The target was a DUF6438 domain-containing protein from Clostridiaceae, possibly a single domain of it: MSGLIEKADIREITLERTMSYGRFPVYKIIFRNDGTAIYEGKDNVEKIGRYIGEIDKNDFNWLVELINKLNFLDLDDNYSLNESESASVITTVEYDGKRKRVANHAEAGPMELWTIEKVIDGIIFDIYWENEDEVGAE

The starting binder was an antibody Fv: VH: QVQLLQSGAELVRPGSSVKISCKASGYTFTSYYTHWVKQRPGQGLEWIGQIWIGTGNTHYNGNFRDKATLTADKSSSTAYMHLSSLTSEDSAVYFCARQIDIDYQAYYWGQGTLVTVSA VL: DIQMTQSPASLSVSVGETVTITCRASENIGDYLIWYQQKQGKSPQLLVYAVDELEDGVPSRFSGSGSGTQYSLKINSLQSEDFGSYYCQHSSSYGSTFGAGTKLEIK

Structure prediction before any mutation:
């Protein structure tokens, strides 16, 4: 039994909540190891449009540690239930210059995936977001 | 509406340096990455480096780390690339580009600047 | 380091024909593949991102496909304005890697 995965060099984490026949939030978020955070809200969210924020280095590193501890890189690429028109959450991690993409349809994925998704949402909530048009205005 | 307007062609001697400008309009310059790419005549595309305009943070292709320096002037919405110690291998068209972050890191490109290094 | 191997290097075809250009990545790159068109003397123009998403204003005769390490750009009913060079791209936090290009010429 090898329960430990070697630490991958993770530099970008992306989450997208896609359009569905529901009142679910539709948005995309990118976190980068250089502290860049970019959010784009599309529908059923308070912030519509493109916003720029900064992810604290400790939060980024903590999210990376969580992703490694929960073995995200070993997850299946796709989790689905036999349900039509449900919301999807797509999580993509850049590691060692490669990408692992996990699609979670209708919350069919394991608890590890759900946990990562919720932690990402928590980080989004804690960031101070500026509309892209206001960044650099003095 | 996104527009990247680069400075004009340069004819320079070996051993000298050159600074190319890239003026952005139609978007909030400080909210995007700007990239630089080299294309030798009749050849492919080679990535030089990137700058996050908001902070000035840079990242370079290792082949260009001692060749290129990327800077920006936020007040004039202009990115710059300085190339040093020019040789004939540096003769190329140089493009600046704006990254489209949500579109899987695709680029919108400037018109290019021809640099010719000739004795 | 991700290497992008693009083929063919050049292709001579007639207006109205269907063309396929391929790009192979040395590693699985998922949806992170982009196609550009570059006309002679001009800058590259975005055609397709995320493998198969057409940029606004790109004619529907262009289509992208592929997954894993194998990707294609297809041009149906080729028109005179389609001649030029085509490049695939993969990007990461380490930078961009481009295919060597495909020159598409009139027969």
């Amino acid at each position: 039994m090898s329960g430990l995965i070697e630490k991958a060099d993770i530099r970008e984490i992306t989450l997208e909540r896609t359009m569905s026949y529901g009142r679910f939030p539709v948005y995309k978020i990118i976190f980068r190891n250089d502290g860049t955070a970019i959010y784009e809200g599309k529908d059923n969210v308070e912030k519509i449009g493109r916003y720029i924020g900064e992810i604290d280095k400790n939060d980024f590193n903590w999210l990376v540690e969580l992703i490694n501890k929960l073995n995200f890189l070993d997850l299946d690429d796709n989790y689905s239930l036999n349900e039509s028109e449900s919301a999807s959450v797509i999580t993509t991690v850049e590691y060692d210059g490669k990408r692992k993409r996990v699609a979670n349809h209708a919350e069919a994925g394991p608890m590890e995936l759900w946990t990562i998704e919720k932690v990402i949402d928590g980080i989004i909530f804690d960031i101070y977001w500026e509309n892209e048009d206001e960044v650099g205005a003095e | 509406q996104v527009q990247l307007l680069q400075s004009g062609a340069e004819l320079v001697r070996p051993g000298s340096s050159v600074k190319i400008s890239c003026k952005a309009s139609g978007y909030t310059f400080t909210s995007y990455y700007t990239h630089w790419v080299k294309q030798r005549p009749g050849q492919g595309l080679e990535w030089i480096g990137q700058i996050w305009i908001g902070t000035g943070n840079t990242h370079y292709n290792g082949n260009f780390r001692d060749k290129a320096t990327l800077t920006a002037d936020k007040s004039s919405s202009t990115a710059y690339m300085h190339l040093s110690s020019l040789t004939s291998e540096d003769s190329a068209v140089y493009f600046c580009a704006r990254q489209i972050d949500i579109d899987y890191q695709a680029y919108y490109w400037g018109q290019g600047t021809l640099v010719t290094v000739s004795a | 380091d991700i290497q992008m191997t693009q083929s063919p290097a050049s292709l001579s075809v007639s207006v109205g024909e269907t063309v396929t250009i391929t790009c192979r990545a040395s590693e699985n790159i998922g949806d992170y593949l982009i196609w550009y068109q570059q006309k002679q003397g001009k800058s590259p123009q975005l055609l397709v991102y995320a493998v198969d998403e057409l940029e606004d204003g790109v004619p529907s005769r262009f289509s992208g496909s592929g997954s894993g390490t194998q990707y294609s750009l297809k041009i149906n009913s080729l028109q005179s304005e389609d001649f030029g060079s085509y490049y695939c791209q993969h990007s990461s936090s380490y930078g961009s890697t481009f295919g060597a290009g495909t020159k598409l010429e009139i027969k």

The site lay mostly on strands, where charged residues such as Arg11, Lys28, Arg32, Arg50, Glu94 and Arg99 mixed with Ile30, Ile38 and Ile52. Loops contributed Asp9, Asp34 and Gly97, and a helix contributed Glu132 and Val135. Binder residues are marked HC (heavy chain) or LC (light chain), unmarked residues are the target's, and numbering is sequential along each chain. The structures and binding effects, however plausible, were computed and not measured.

The first design carried HC p.Gly54Tyr, at a CDR-H2 position with no lasting target contact. Predicted binding was essentially unchanged, so the starting Fv remained the working design. The ring lay against Ile52 and Val135 and hydrogen-bonded to Glu130, but HC Thr28 lost Asp133, which may have offset the gain.

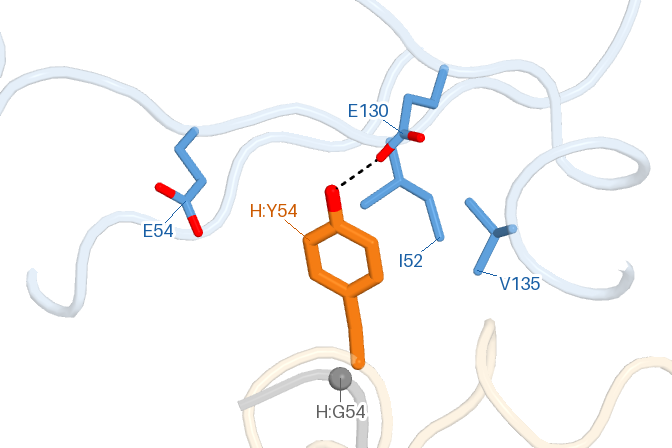
HC p.Gly54Tyr with Ile52, Glu130 and Val135, showing the old side chain in gray, the new one in orange and the target's residues in blue. Each close-up shows one of several predicted models, with close polar atoms joined by dashes; the text follows the consensus of the predictions, so the two can differ.

Next, HC p.Tyr33Val was paired with LC p.Tyr32Trp. The HC tyrosine had rested on Arg32 and hydrogen-bonded to Asp34 and Thr36, while the LC tyrosine touched Thr92 and Arg99. Predicted binding was sharply reduced. No reliable pose emerged, and neither edit could be blamed individually.

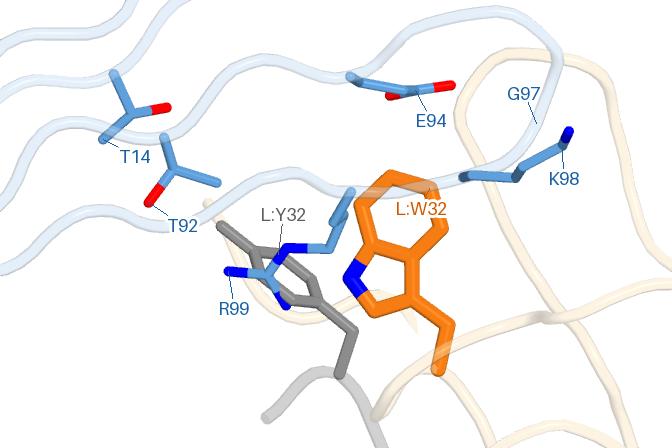
LC p.Tyr32Trp with Thr92, Glu94 and Arg99.

LC p.Tyr32Phe removed only the hydroxyl from that ring beside Thr92 and Arg99. The design was inferior by the score. Phenylalanine touched Glu94, Gly97, Lys98 and Arg99, while HC Tyr32 lost its hydrogen bond to Arg50. The hydroxyl had no bond of its own to the target, so the cost may have come from a resettling of the interface.

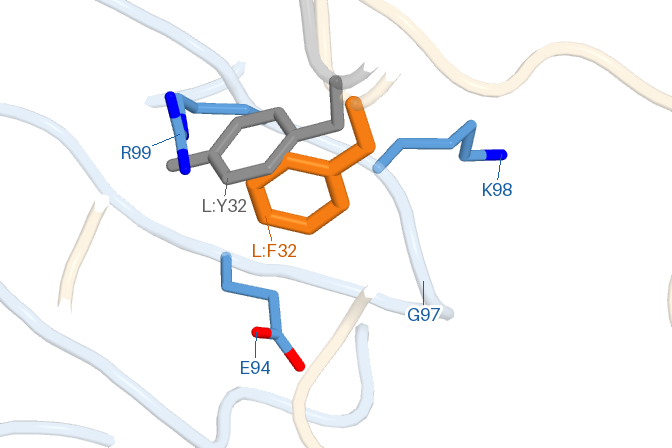
LC p.Tyr32Phe with Glu94, Gly97, Lys98 and Arg99.

LC p.Tyr32Thr then shortened the same side chain, alongside HC p.Gln99Glu at a residue that grazed Arg32. The pair was predicted to destabilize the complex. Threonine kept only Arg99, the glutamate still scarcely reached Arg32, and HC Asp101 lost its salt bridge to that arginine. Either edit could have been responsible.

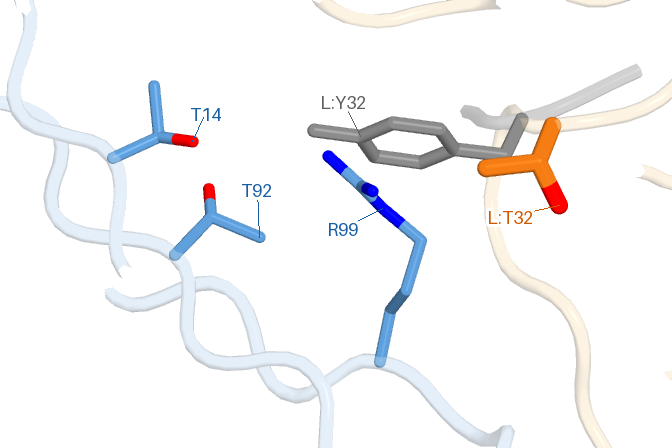
LC p.Tyr32Thr with Thr14, Thr92 and Arg99.

In CDR-L3, LC p.Ser93Trp replaced a serine that sat against Arg11 and hydrogen-bonded to Glu94 through both backbone and side chain. The design was far inferior by the score, and its pose was uncertain. An indole was probably too bulky for this close polar contact.

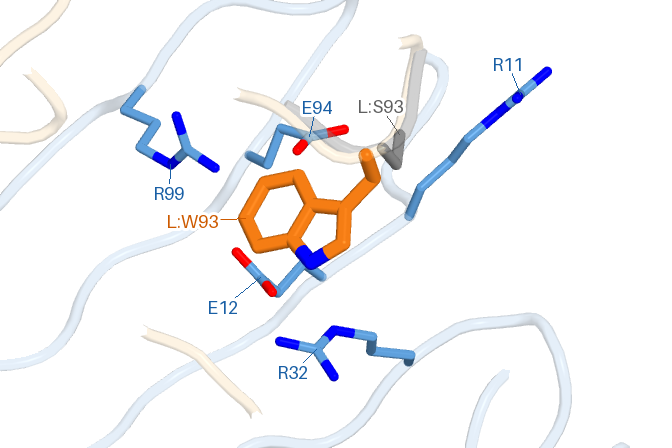
LC p.Ser93Trp with Arg11, Glu12 and Glu94.

Its neighbour was changed by LC p.Tyr94Leu. That tyrosine had hydrogen-bonded to Asp9 and lain against Arg11 and Gly97. Predicted binding was greatly reduced, with no dependable placement of the Fv. Leucine offered neither a hydroxyl nor a flat ring, and either might have been needed.

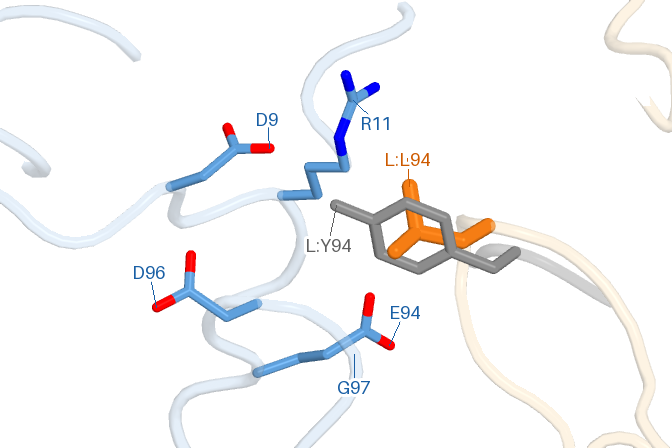
LC p.Tyr94Leu with Asp9, Arg11 and Gly97.

HC p.Ser31Asp came with HC p.Tyr104Gln. The serine had touched Ile52 and made backbone-mediated hydrogen bonds with Arg50 and Glu132, whereas the tyrosine only brushed Glu16. Together the edits were predicted to destabilize the complex severely, leaving no convincing pose. Aspartate may have been repelled by Glu132, although its effect was not isolated.

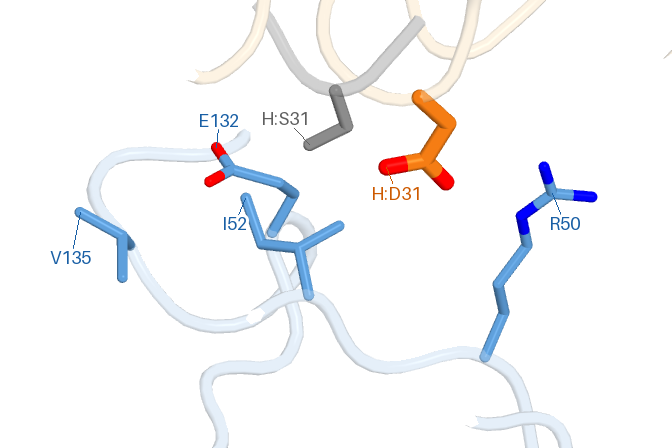
HC p.Ser31Asp with Arg50, Ile52 and Glu132.

HC p.Tyr33Arg altered the ring contacting Arg32, Asp34 and Thr36, while LC p.His90Gln changed a residue just within reach of Gly97 and Arg99. This design was much inferior by the score and could not be placed with confidence. Setting an arginine beside Arg32 was a plausible cause, but the LC edit could also have contributed.

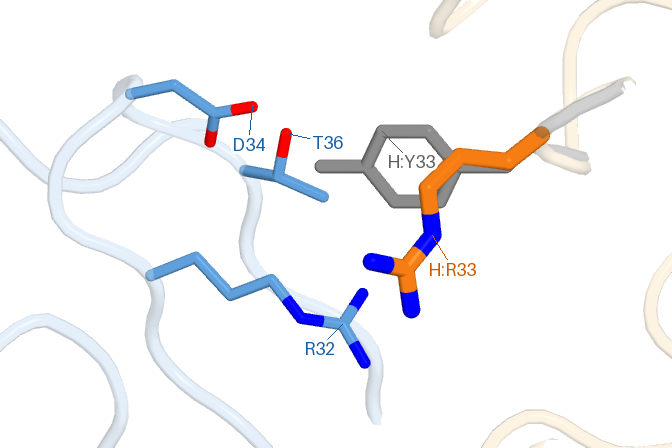
HC p.Tyr33Arg with Arg32, Asp34 and Thr36.

LC p.Tyr94Arg put a positive charge in place of the tyrosine touching Asp9, Arg11 and Gly97. Predicted binding was strongly reduced, again without a trustworthy pose. Arginine might have paired with Asp9, but it would also have approached Arg11. Taken with the leucine result, this suggested that neither hydrophobicity nor hydrogen bonding alone could replace the tyrosine.

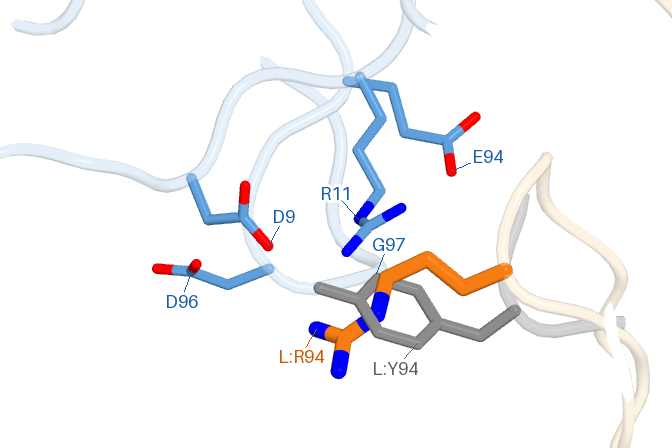
LC p.Tyr94Arg with Asp9, Arg11 and Asp96.

HC p.Tyr33Asp was combined with HC p.Ile102Phe. The tyrosine had engaged Arg32, Asp34 and Thr36, and the CDR-H3 isoleucine had touched Lys28 and Glu40, with a backbone hydrogen bond to the lysine. The pair was predicted to stabilize the complex and became the working design.

The aspartate formed a salt bridge with Arg32, and the phenylalanine spread over Lys28, Ile30, Ile38 and Arg50. The pose shifted, bringing HC Trp52 onto Arg11 and Arg32 and costing HC Thr30 its hydrogen bond to the Val135 backbone. Both substitutions made chemical sense, one matching a charge and the other covering isoleucines and the aliphatic stems of basic residues, but their contributions could not be separated.

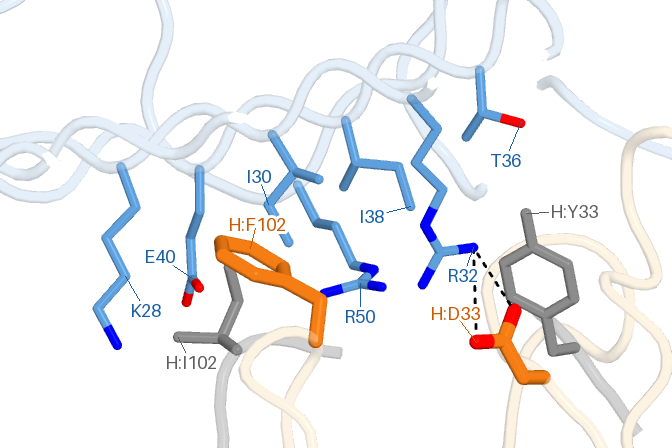
HC p.Ile102Phe and HC p.Tyr33Asp with Lys28, Ile30, Arg32, Ile38 and Arg50.

On this background, LC p.Tyr32Phe was tried again, the tyrosine now lying against Arg99 and Arg101. Predicted binding was about the same, and the edit was not kept. Phenylalanine preserved both contacts, and LC Asp31 gained a salt bridge to Arg101. The ring apparently sufficed in this pose, unlike in the earlier one.

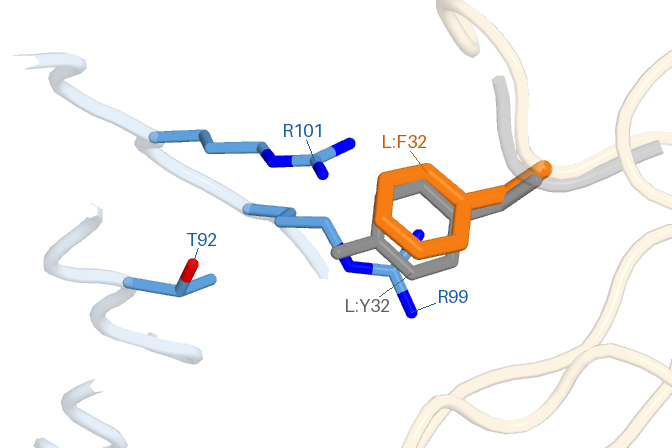
LC p.Tyr32Phe with Thr92, Arg99 and Arg101.

HC p.Asp103Asn neutralized a residue in marginal contact with Lys28. Predicted binding was reduced. Asparagine hydrogen-bonded to Glu16, while HC Asn57 lost its packing against Asp34. The attraction between aspartate and Lys28 may have been worth more than the new bond.

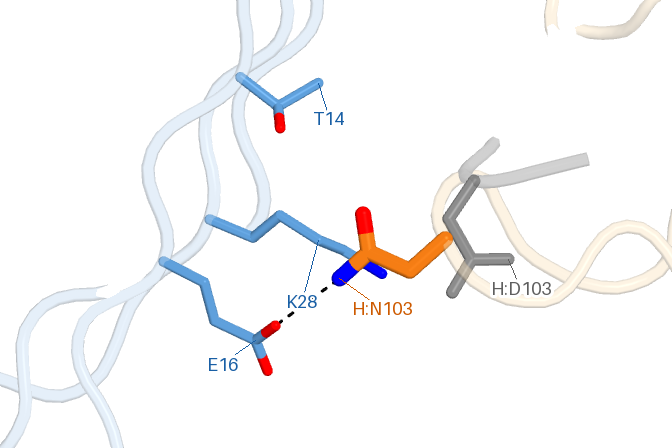
HC p.Asp103Asn with Glu16 and Lys28.

HC p.Thr30Ile changed a CDR-H1 residue that by then only skimmed Val135. The result was superior by the score and became the working design. Isoleucine nestled against both Ile52 and Val135. With the threonine's hydrogen bond already gone, a larger nonpolar side chain could probably cover this hydrophobic patch at little cost.

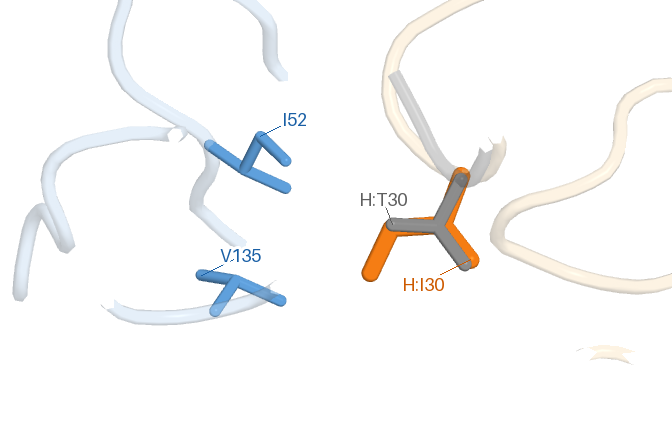
HC p.Thr30Ile with Ile52 and Val135.

HC p.Gln99Glu returned, this time with LC p.Ser92Phe. The glutamine now had no persistent target contact, and the serine lightly touched Glu94 and Arg99. Predicted binding was heavily reduced. Phenylalanine met Glu94 and the glutamate barely reached Arg50, but the pose moved: HC Trp52 left Arg11 and Arg32, and HC Ile30 left Ile52. Bulk in CDR-L3 may have displaced the Fv, though this pair could not establish it.

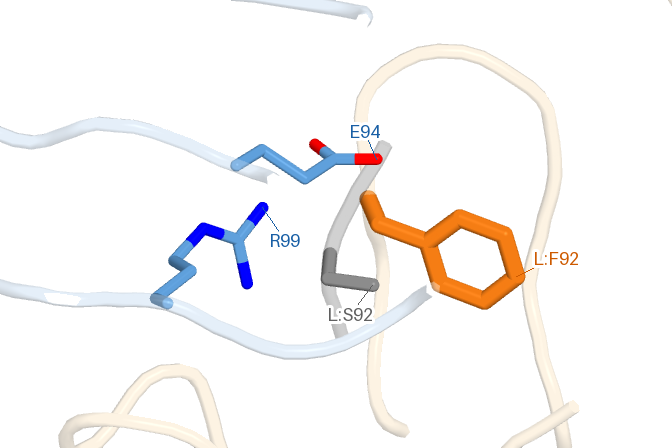
LC p.Ser92Phe with Glu94 and Arg99.

HC p.Trp52Phe shrank the ring that lay across Arg11, Arg32 and Asp34. It was predicted to destabilize the complex. Phenylalanine settled instead on Thr36, Ile38 and Ile52, while HC Thr55 lost Asp34 and HC Ile30 lost Ile52. The broader indole was probably better suited to spanning the two arginines.

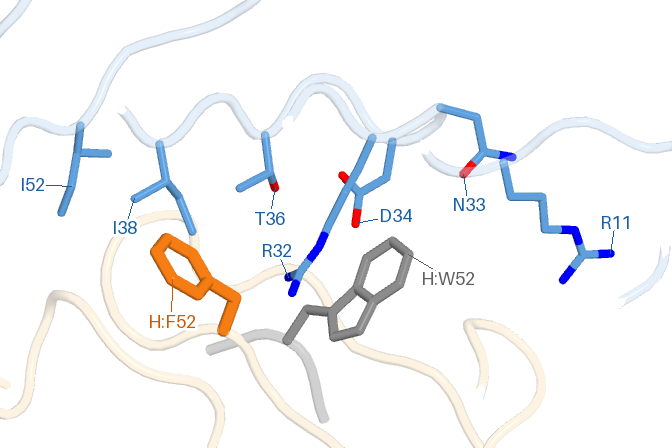
HC p.Trp52Phe with Arg11, Arg32, Asp34, Thr36, Ile38 and Ile52.

LC p.Ser92Arg lengthened the serine at the margin of Glu94 and Arg99. The design was far inferior by the score. Arginine lay against Gly97 without forming a salt bridge to Glu94. As in the design with phenylalanine here, HC Trp52 left Arg11 and HC Ile30 left Ile52, suggesting that a large side chain at this position disturbed the wider interface.

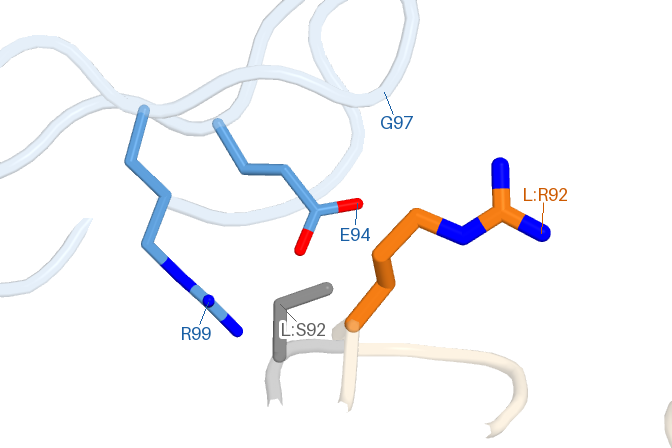
LC p.Ser92Arg with Glu94, Gly97 and Arg99.

The best design overall carried HC p.Thr30Ile, HC p.Tyr33Asp and HC p.Ile102Phe. Its interface was confidently modelled, and predicted binding was greatly improved over the start.

Its sequence was: VH: QVQLLQSGAELVRPGSSVKISCKASGYTFISYDTHWVKQRPGQGLEWIGQIWIGTGNTHYNGNFRDKATLTADKSSSTAYMHLSSLTSEDSAVYFCARQIDFDYQAYYWGQGTLVTVSA VL: DIQMTQSPASLSVSVGETVTITCRASENIGDYLIWYQQKQGKSPQLLVYAVDELEDGVPSRFSGSGSGTQYSLKINSLQSEDFGSYYCQHSSSYGSTFGAGTKLEIK

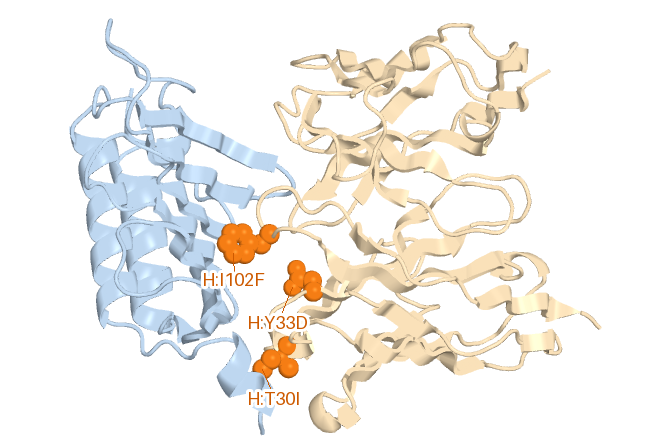
The whole final complex, with the target in pale blue, the binder in pale orange and side chains differing from the start as orange spheres.

Against this target, the predictions favored isoleucine at HC 30 for the Ile52 and Val135 patch. They also favored, as a pair, an acid at HC 33 facing Arg32 and an aromatic ring at HC 102 over Ile30 and Ile38. Tryptophan at HC 52 suited Arg11 and Arg32, and aspartate at HC 103 was preferred near Lys28, with which it formed a salt bridge in the final model. On the light chain, they favored a ring at LC 32 against Arg99 and Arg101, small serines at LC 92 and LC 93 beside Glu94, and tyrosine at LC 94 reaching Asp9 and Arg11. They argued against bulk at those serines, against trading that tyrosine for leucine or arginine, and against new contacts that came at the expense of established ones.